Nanobody substitutions against an Arenimonas dioxygenase domain protein

An arginine on one of the target's helices stood out at this site, with the nanobody's CDR1 backbone hydrogen-bonded to it and CDR2 side chains resting against it. The target was the prolyl 4-hydroxylase alpha subunit Fe(2+) 2OG dioxygenase domain-containing protein from Arenimonas. All structures and outcomes here were computed, not measured.

Target sequence: MFNARPYVQTIALPGGHHCLVVDNALAEPERWRTLASKHAAQFFVDPHAGYPVRRLELPGPVLTAMDVFFSETFRDRMGFRRVVHGQGWLSLATAAAATPSRASSSGSGQGIGVMSLCLFDDPGLGGMVFPASLFPGDEPPLRVEARYNRLMVFDGASWHAPDIPASGVLADDPAQGRLSLDARFTCRRRLA

Starting nanobody: DVQLVESGGGLVQAGGSLRVSCAASGRTPDIALMGWFRQAPGKEREFVAAINLFADFTYYADSVKGRFTISRDSAKNTVYLQMNSLKPEDTAVYYCAAQDLSLFAFHPDPDEYNYWGQGTQVTVSS

Numbered sequentially along each chain, that arginine was Arg31. It bonded to the backbone of binder Thr28 and Ile31, while binder Phe54 lay against it and target Trp32 and Leu35. CDR2 also reached target Pro61 and Val62, CDR3 covered target Pro59, and framework Arg72 formed a salt bridge with target Glu28. This design was the first baseline, and all substitutions were in the binder.

Round 1, P29G/D100Y, was predicted to weaken binding greatly. Binder Pro29 had rested against target Glu30, and binder Asp100 had grazed target Lys38. The variant could not be placed reliably, so there were no new contacts to read, though glycine may have loosened CDR1.

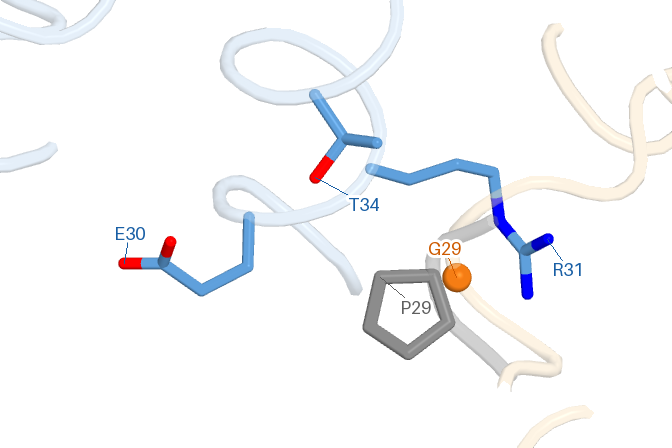
P29G near target Glu30, Arg31 and Thr34, with the old side chain gray, the new one orange and target residues blue. Here and below, any dashes link polar atoms that lie close in one sampled model; the description keeps to bonds found in a majority of the models.

Round 2, L53T/D56S/L101W/F104W, was computed to be highly unfavorable. Binder Leu53 had touched target Arg31, and binder Phe104 target Pro59, while the other two positions made only glancing contact. No trustworthy complex emerged. The tryptophans may have been too bulky, but their effect could not be separated from the rest.

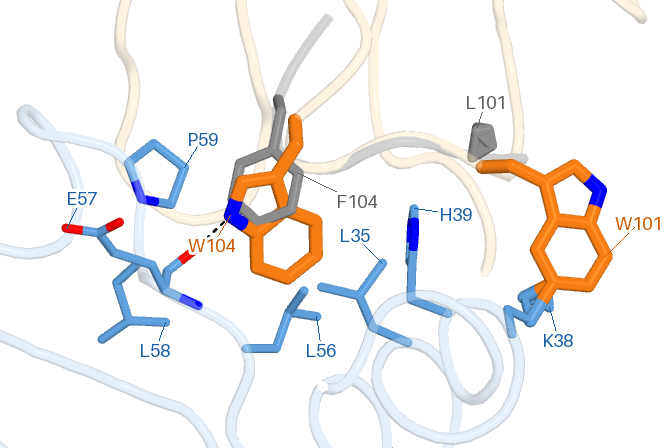
F104W and L101W with target Leu35, Lys38, His39 and Leu56 through Pro59.

Round 3, P29L/I31L/F54L/A55I, was predicted to strengthen binding greatly. Where binder Ala55 had reached only target Val62, isoleucine also met Met1, Pro61 and Ala65, suggesting that it filled a hydrophobic space too large for a methyl group. Binder position 29 shifted from target Glu30 to Arg31, and positions 31 and 54 kept their partners. Binder Phe57 gained target Thr64 and Ala65, and binder Leu103 gained target Leu56. No substitution could be credited alone, and all four entered the baseline.

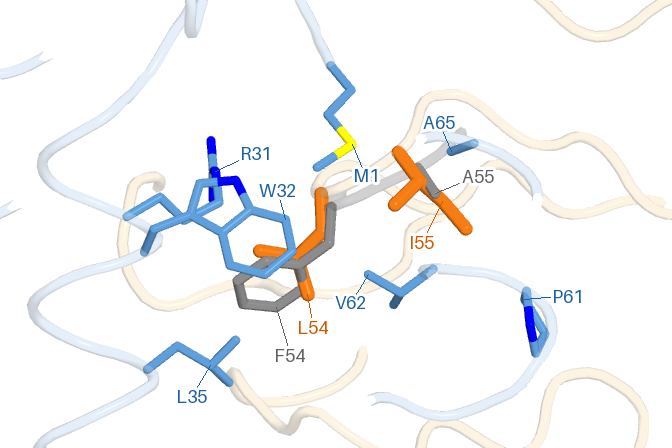
F54L and A55I with target Met1, Arg31, Trp32, Leu35, Pro61, Val62 and Ala65.

Round 4, L29M/L53Y/L54I, was expected to give a weaker binder. Binder Ile54 kept target Trp32 and Leu35 but lost Arg31, perhaps because it branches closer to the backbone than leucine. Binder Met29 and Tyr53 still touched that arginine, and Met29 gained a backbone hydrogen bond to it as Thr28 lost its own. Binder Phe57 also left target Pro61 and Thr64.

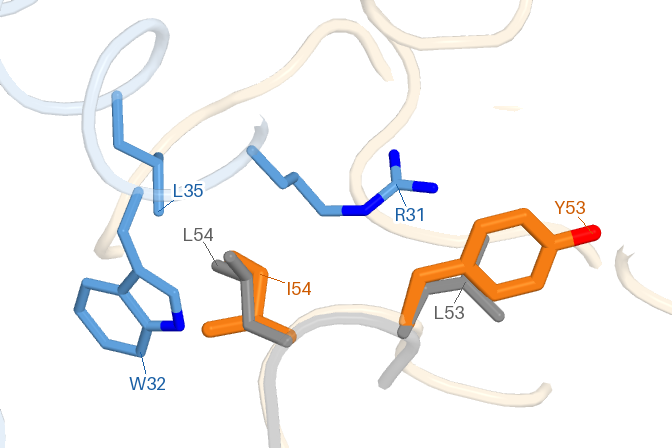
L54I and L53Y beside target Arg31, Trp32 and Leu35.

Round 5, A32S/Y113F, was computed to be favorable and was carried forward. Neither position held a steady target contact before or after, and binder Phe57 actually lost target Pro61, Thr64 and Ala65. The contacts did not explain the gain.

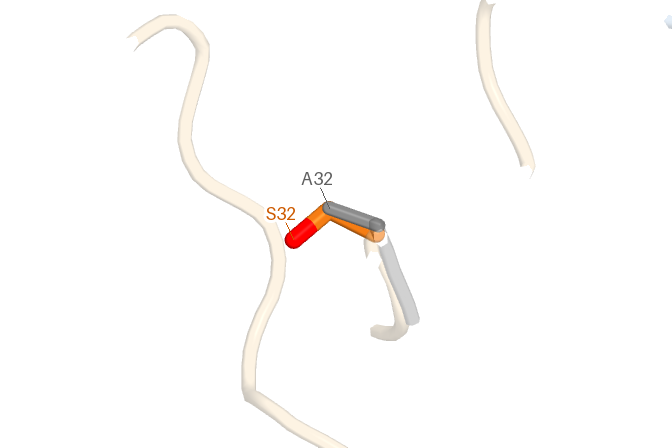
A32S, with no target residue near enough to draw.

In round 6, L31A/L53F/L101P was predicted to weaken binding severely. In this baseline, binder Leu101 lay along target Arg31, Thr34, Leu35 and Lys38, and binder Leu31 and Leu53 both engaged the arginine. The variant had no dependable placement. Proline plausibly removed the leucine's coverage of the helix and constrained CDR3.

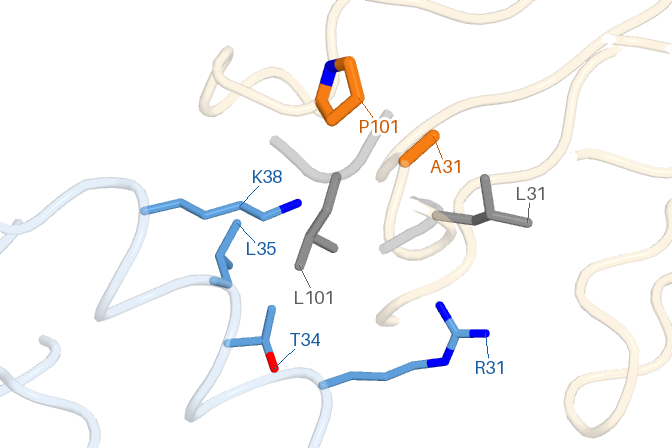
L101P and L31A with target Arg31, Thr34, Leu35 and Lys38.

Round 7, L54W/I55N/F106I, was expected to give a much weaker binder. Binder Leu54 and Ile55 had covered the largely nonpolar surface around target Trp32 and Val62, and binder Phe106 had lain over target Pro59 and Pro61. With no reliable model of the new complex, crowding by tryptophan and poor accommodation of the polar asparagine remained guesses.

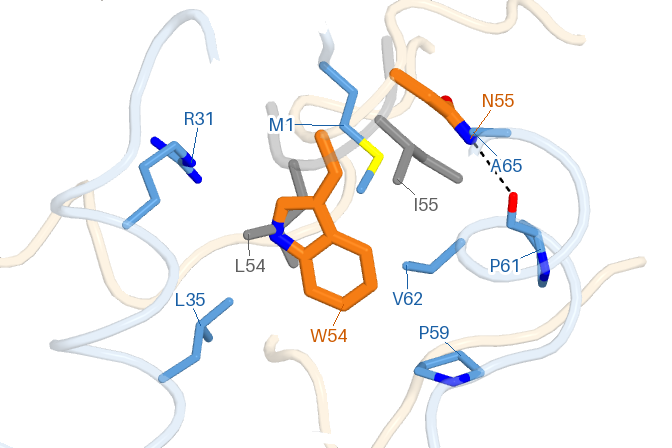
L54W and I55N with target Met1, Arg31, Leu35, Pro59, Pro61, Val62 and Ala65.

Round 8, F57M/S102D/E112D, was predicted to strengthen binding and became the baseline. Binder Met57 brushed target Pro61, where phenylalanine no longer made steady contact. Binder Asp102 skimmed target Leu35 and His39 just as serine had, and position 112 remained out of contact. Binder Phe106 gained target Val62, so the benefit may have come indirectly, through the seating of CDR3.

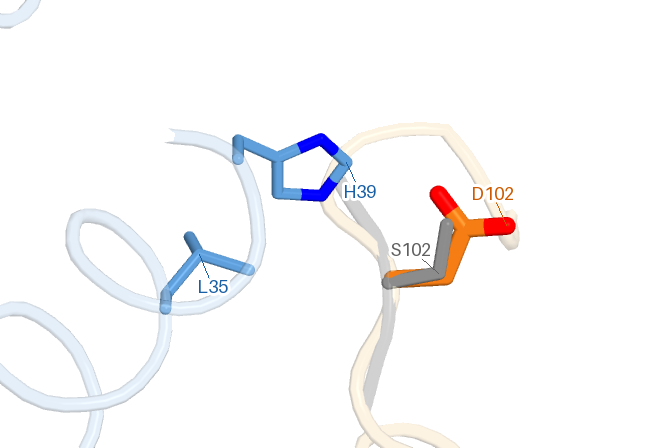
S102D near target Leu35 and His39.

Round 9, L54A/L103F/F106I, was computed to be strongly unfavorable. Binder Ala54 retained only target Trp32. Binder Phe103 kept target Leu35 and Pro59 and added Trp32, but gave up Leu56, Leu58 and the backbone hydrogen bond to His39. Binder Ile106 disengaged, and Leu101 lost most of its hold on the helix. New contacts from binder Ile55 and Met57 apparently could not offset so much lost packing.

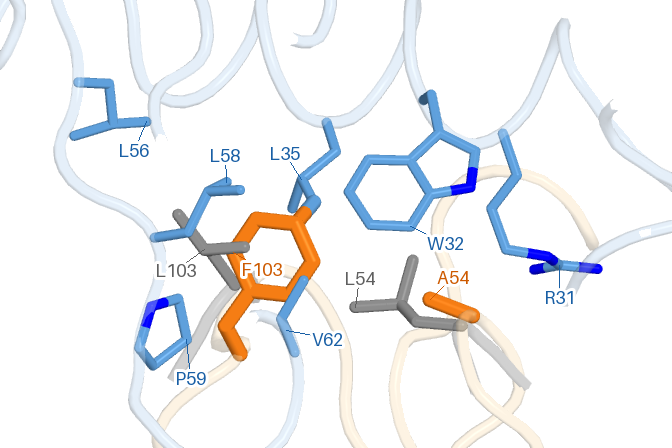
L103F and L54A among target Arg31, Trp32, Leu35, Leu56, Leu58, Pro59 and Val62.

In round 10, L53P/L101P/F106M was expected to yield a far weaker binder. The replaced residues had covered the target helix from Arg31 to Lys38, along with Pro59, Pro61 and Val62. No credible binding arrangement was found, possibly because prolines distorted both CDR2 and CDR3.

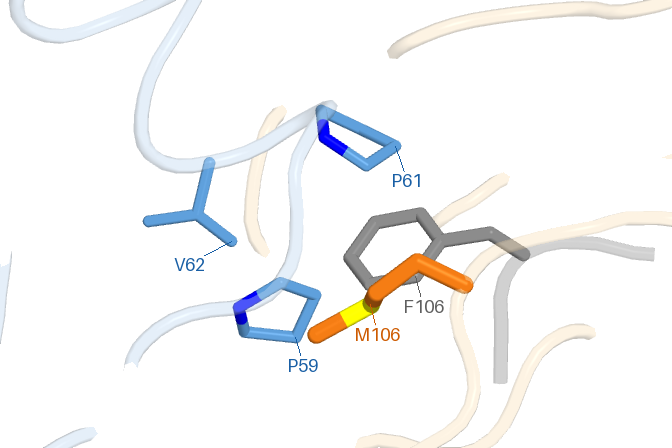
F106M beside target Pro59, Pro61 and Val62.

Round 11, L54N/L101Y, was predicted to weaken binding sharply. Binder Asn54 lost target Leu35, and binder Tyr101 shifted along the helix, leaving target Arg31 and Thr34 and reaching His39. Binder Leu103 lost target His39 and Leu56, perhaps displaced by the tyrosine. The gains, including a salt bridge from binder Asp30 to target Lys38, did not compensate.

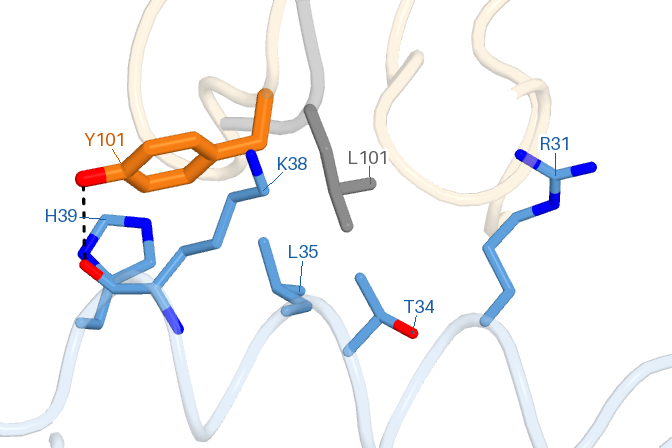
L101Y along target Arg31, Thr34, Leu35, Lys38 and His39.

Round 12, T28I/H107R/P108N/N114D, was computed to be unfavorable. Binder Ile28 preserved the hydrogen bond to target Arg31, as a backbone interaction can, and the three CDR3 positions stayed out of steady contact. Binder Phe106 lost target Val62, hinting that its altered neighbors had shifted the loop. The salt bridge from binder Asp30 to target Lys38 appeared here too.

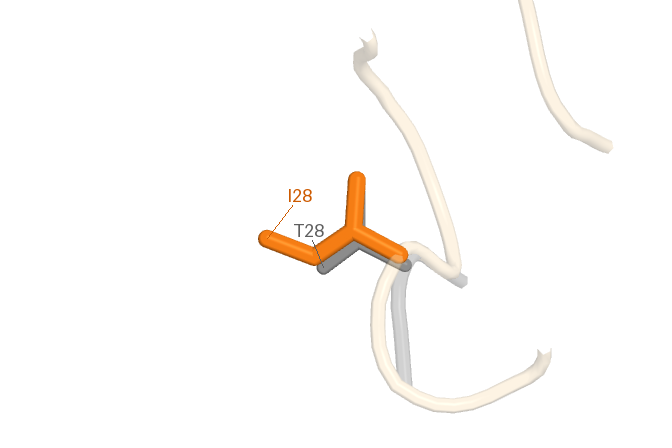
T28I, with no target residue within drawing distance.

Round 13, I55Q/L101K/F106V, was expected to produce a much weaker binder. Binder Gln55 and Val106 lost all steady contact, and Lys101 merely grazed target Arg31. Binder Leu103 lost target Leu56, Leu58 and its hydrogen bond to His39. Polar side chains probably suited these surfaces poorly, and the target's Arg31 and Lys38 may have repelled the lysine.

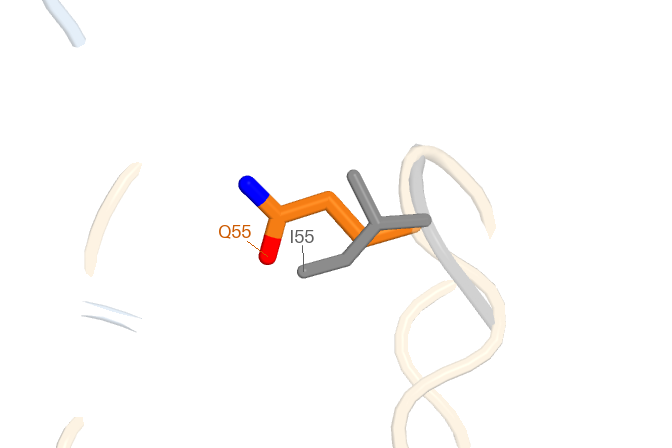
I55Q, with the old binder laid onto the new pose and no target residue close enough to draw.

In round 14, L31Q/I55M was computed to be very unfavorable. Binder Gln31 kept the backbone bond to target Arg31, although binder Leu29 came away from that arginine. Binder Met55 held target Met1, Pro61 and Val62 but missed Ala65. These modest changes only partly explained so large a drop.

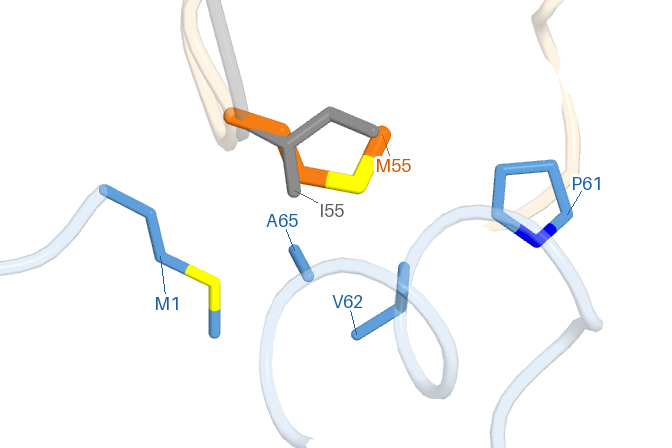
I55M with target Met1, Pro61, Val62 and Ala65.

Round 15, L29F/D30N/I55L, was predicted to weaken binding. Binder Phe29 kept leucine's partners, but Asn30 only skimmed target Thr34 and Lys38, where aspartate had rested against the lysine. Binder Leu103 lost target Leu58. Binder Leu55, like methionine, missed target Ala65, suggesting that isoleucine's shape mattered as well as its hydrophobicity.

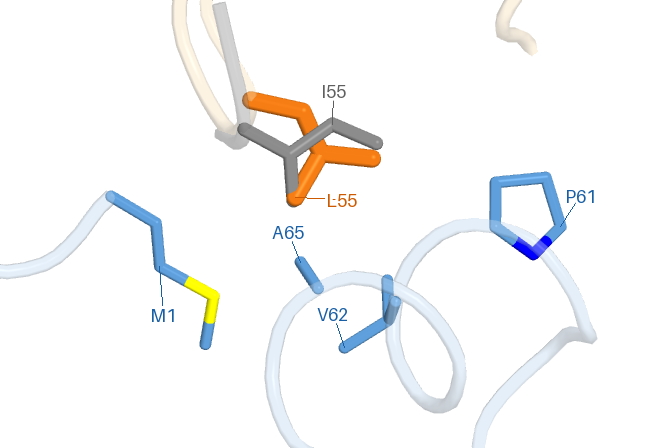
I55L with target Met1, Pro61, Val62 and Ala65.

Round 16, L29Y/L54F/L101E, was computed to be unfavorable. Binder Tyr29 added target Glu28, and binder Phe54 matched leucine's contacts. Binder Glu101, however, left the helix despite the positive charges there, and binder Leu103 lost target His39 and Leu56. New backbone bonds from binder Asp30 and Asp100 to target Lys38 seemingly could not replace that packing.

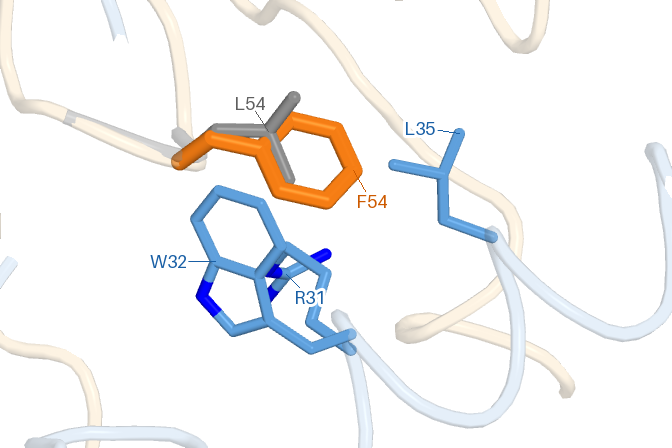
L54F against target Arg31, Trp32 and Leu35.

The best design overall came from round 8 and carried P29L/I31L/A32S/F54L/A55I/F57M/S102D/E112D/Y113F. Its interface was modelled with confidence, and it was expected to be a far stronger binder than the start.

Final nanobody: DVQLVESGGGLVQAGGSLRVSCAASGRTLDLSLMGWFRQAPGKEREFVAAINLLIDMTYYADSVKGRFTISRDSAKNTVYLQMNSLKPEDTAVYYCAAQDLDLFAFHPDPDDFNYWGQGTQVTVSS

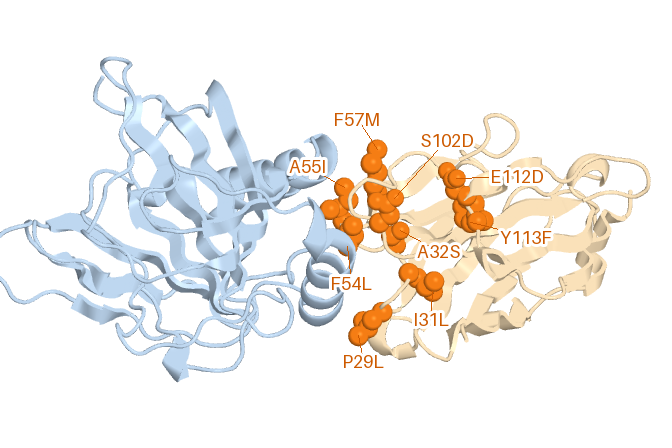
The final complex, with the target pale blue, the binder pale orange and side chains that differ from the start as orange spheres.

The predictions favored closely fitted hydrophobic side chains, although every round combined substitutions, so preferences at single positions remained inferences. In CDR2 they favored Leu54 against target Arg31, Trp32 and Leu35, and Ile55 against target Met1, Pro61, Val62 and Ala65. In CDR3 they favored Leu101 along the target helix, Leu103 spanning from that helix to target Leu56 and Leu58, and aromatic Phe104 and Phe106 around target Pro59. Surrounding this core, the best design kept CDR1 backbone bonds and binder Leu29 and Leu53 on target Arg31, plus the framework salt bridge to target Glu28.

Designs fared worse with polar or charged residues at binder positions 54, 55 or 101, added bulk at 53, 54, 101 or 103, proline at 53 or 101, or no ring at 106. Even swaps between leucine and isoleucine at 54 and 55 accompanied weaker predicted binding. Above all, the predictions favored preserving the nonpolar fit of CDR2 and CDR3 over trading it for polar bonds to target Lys38.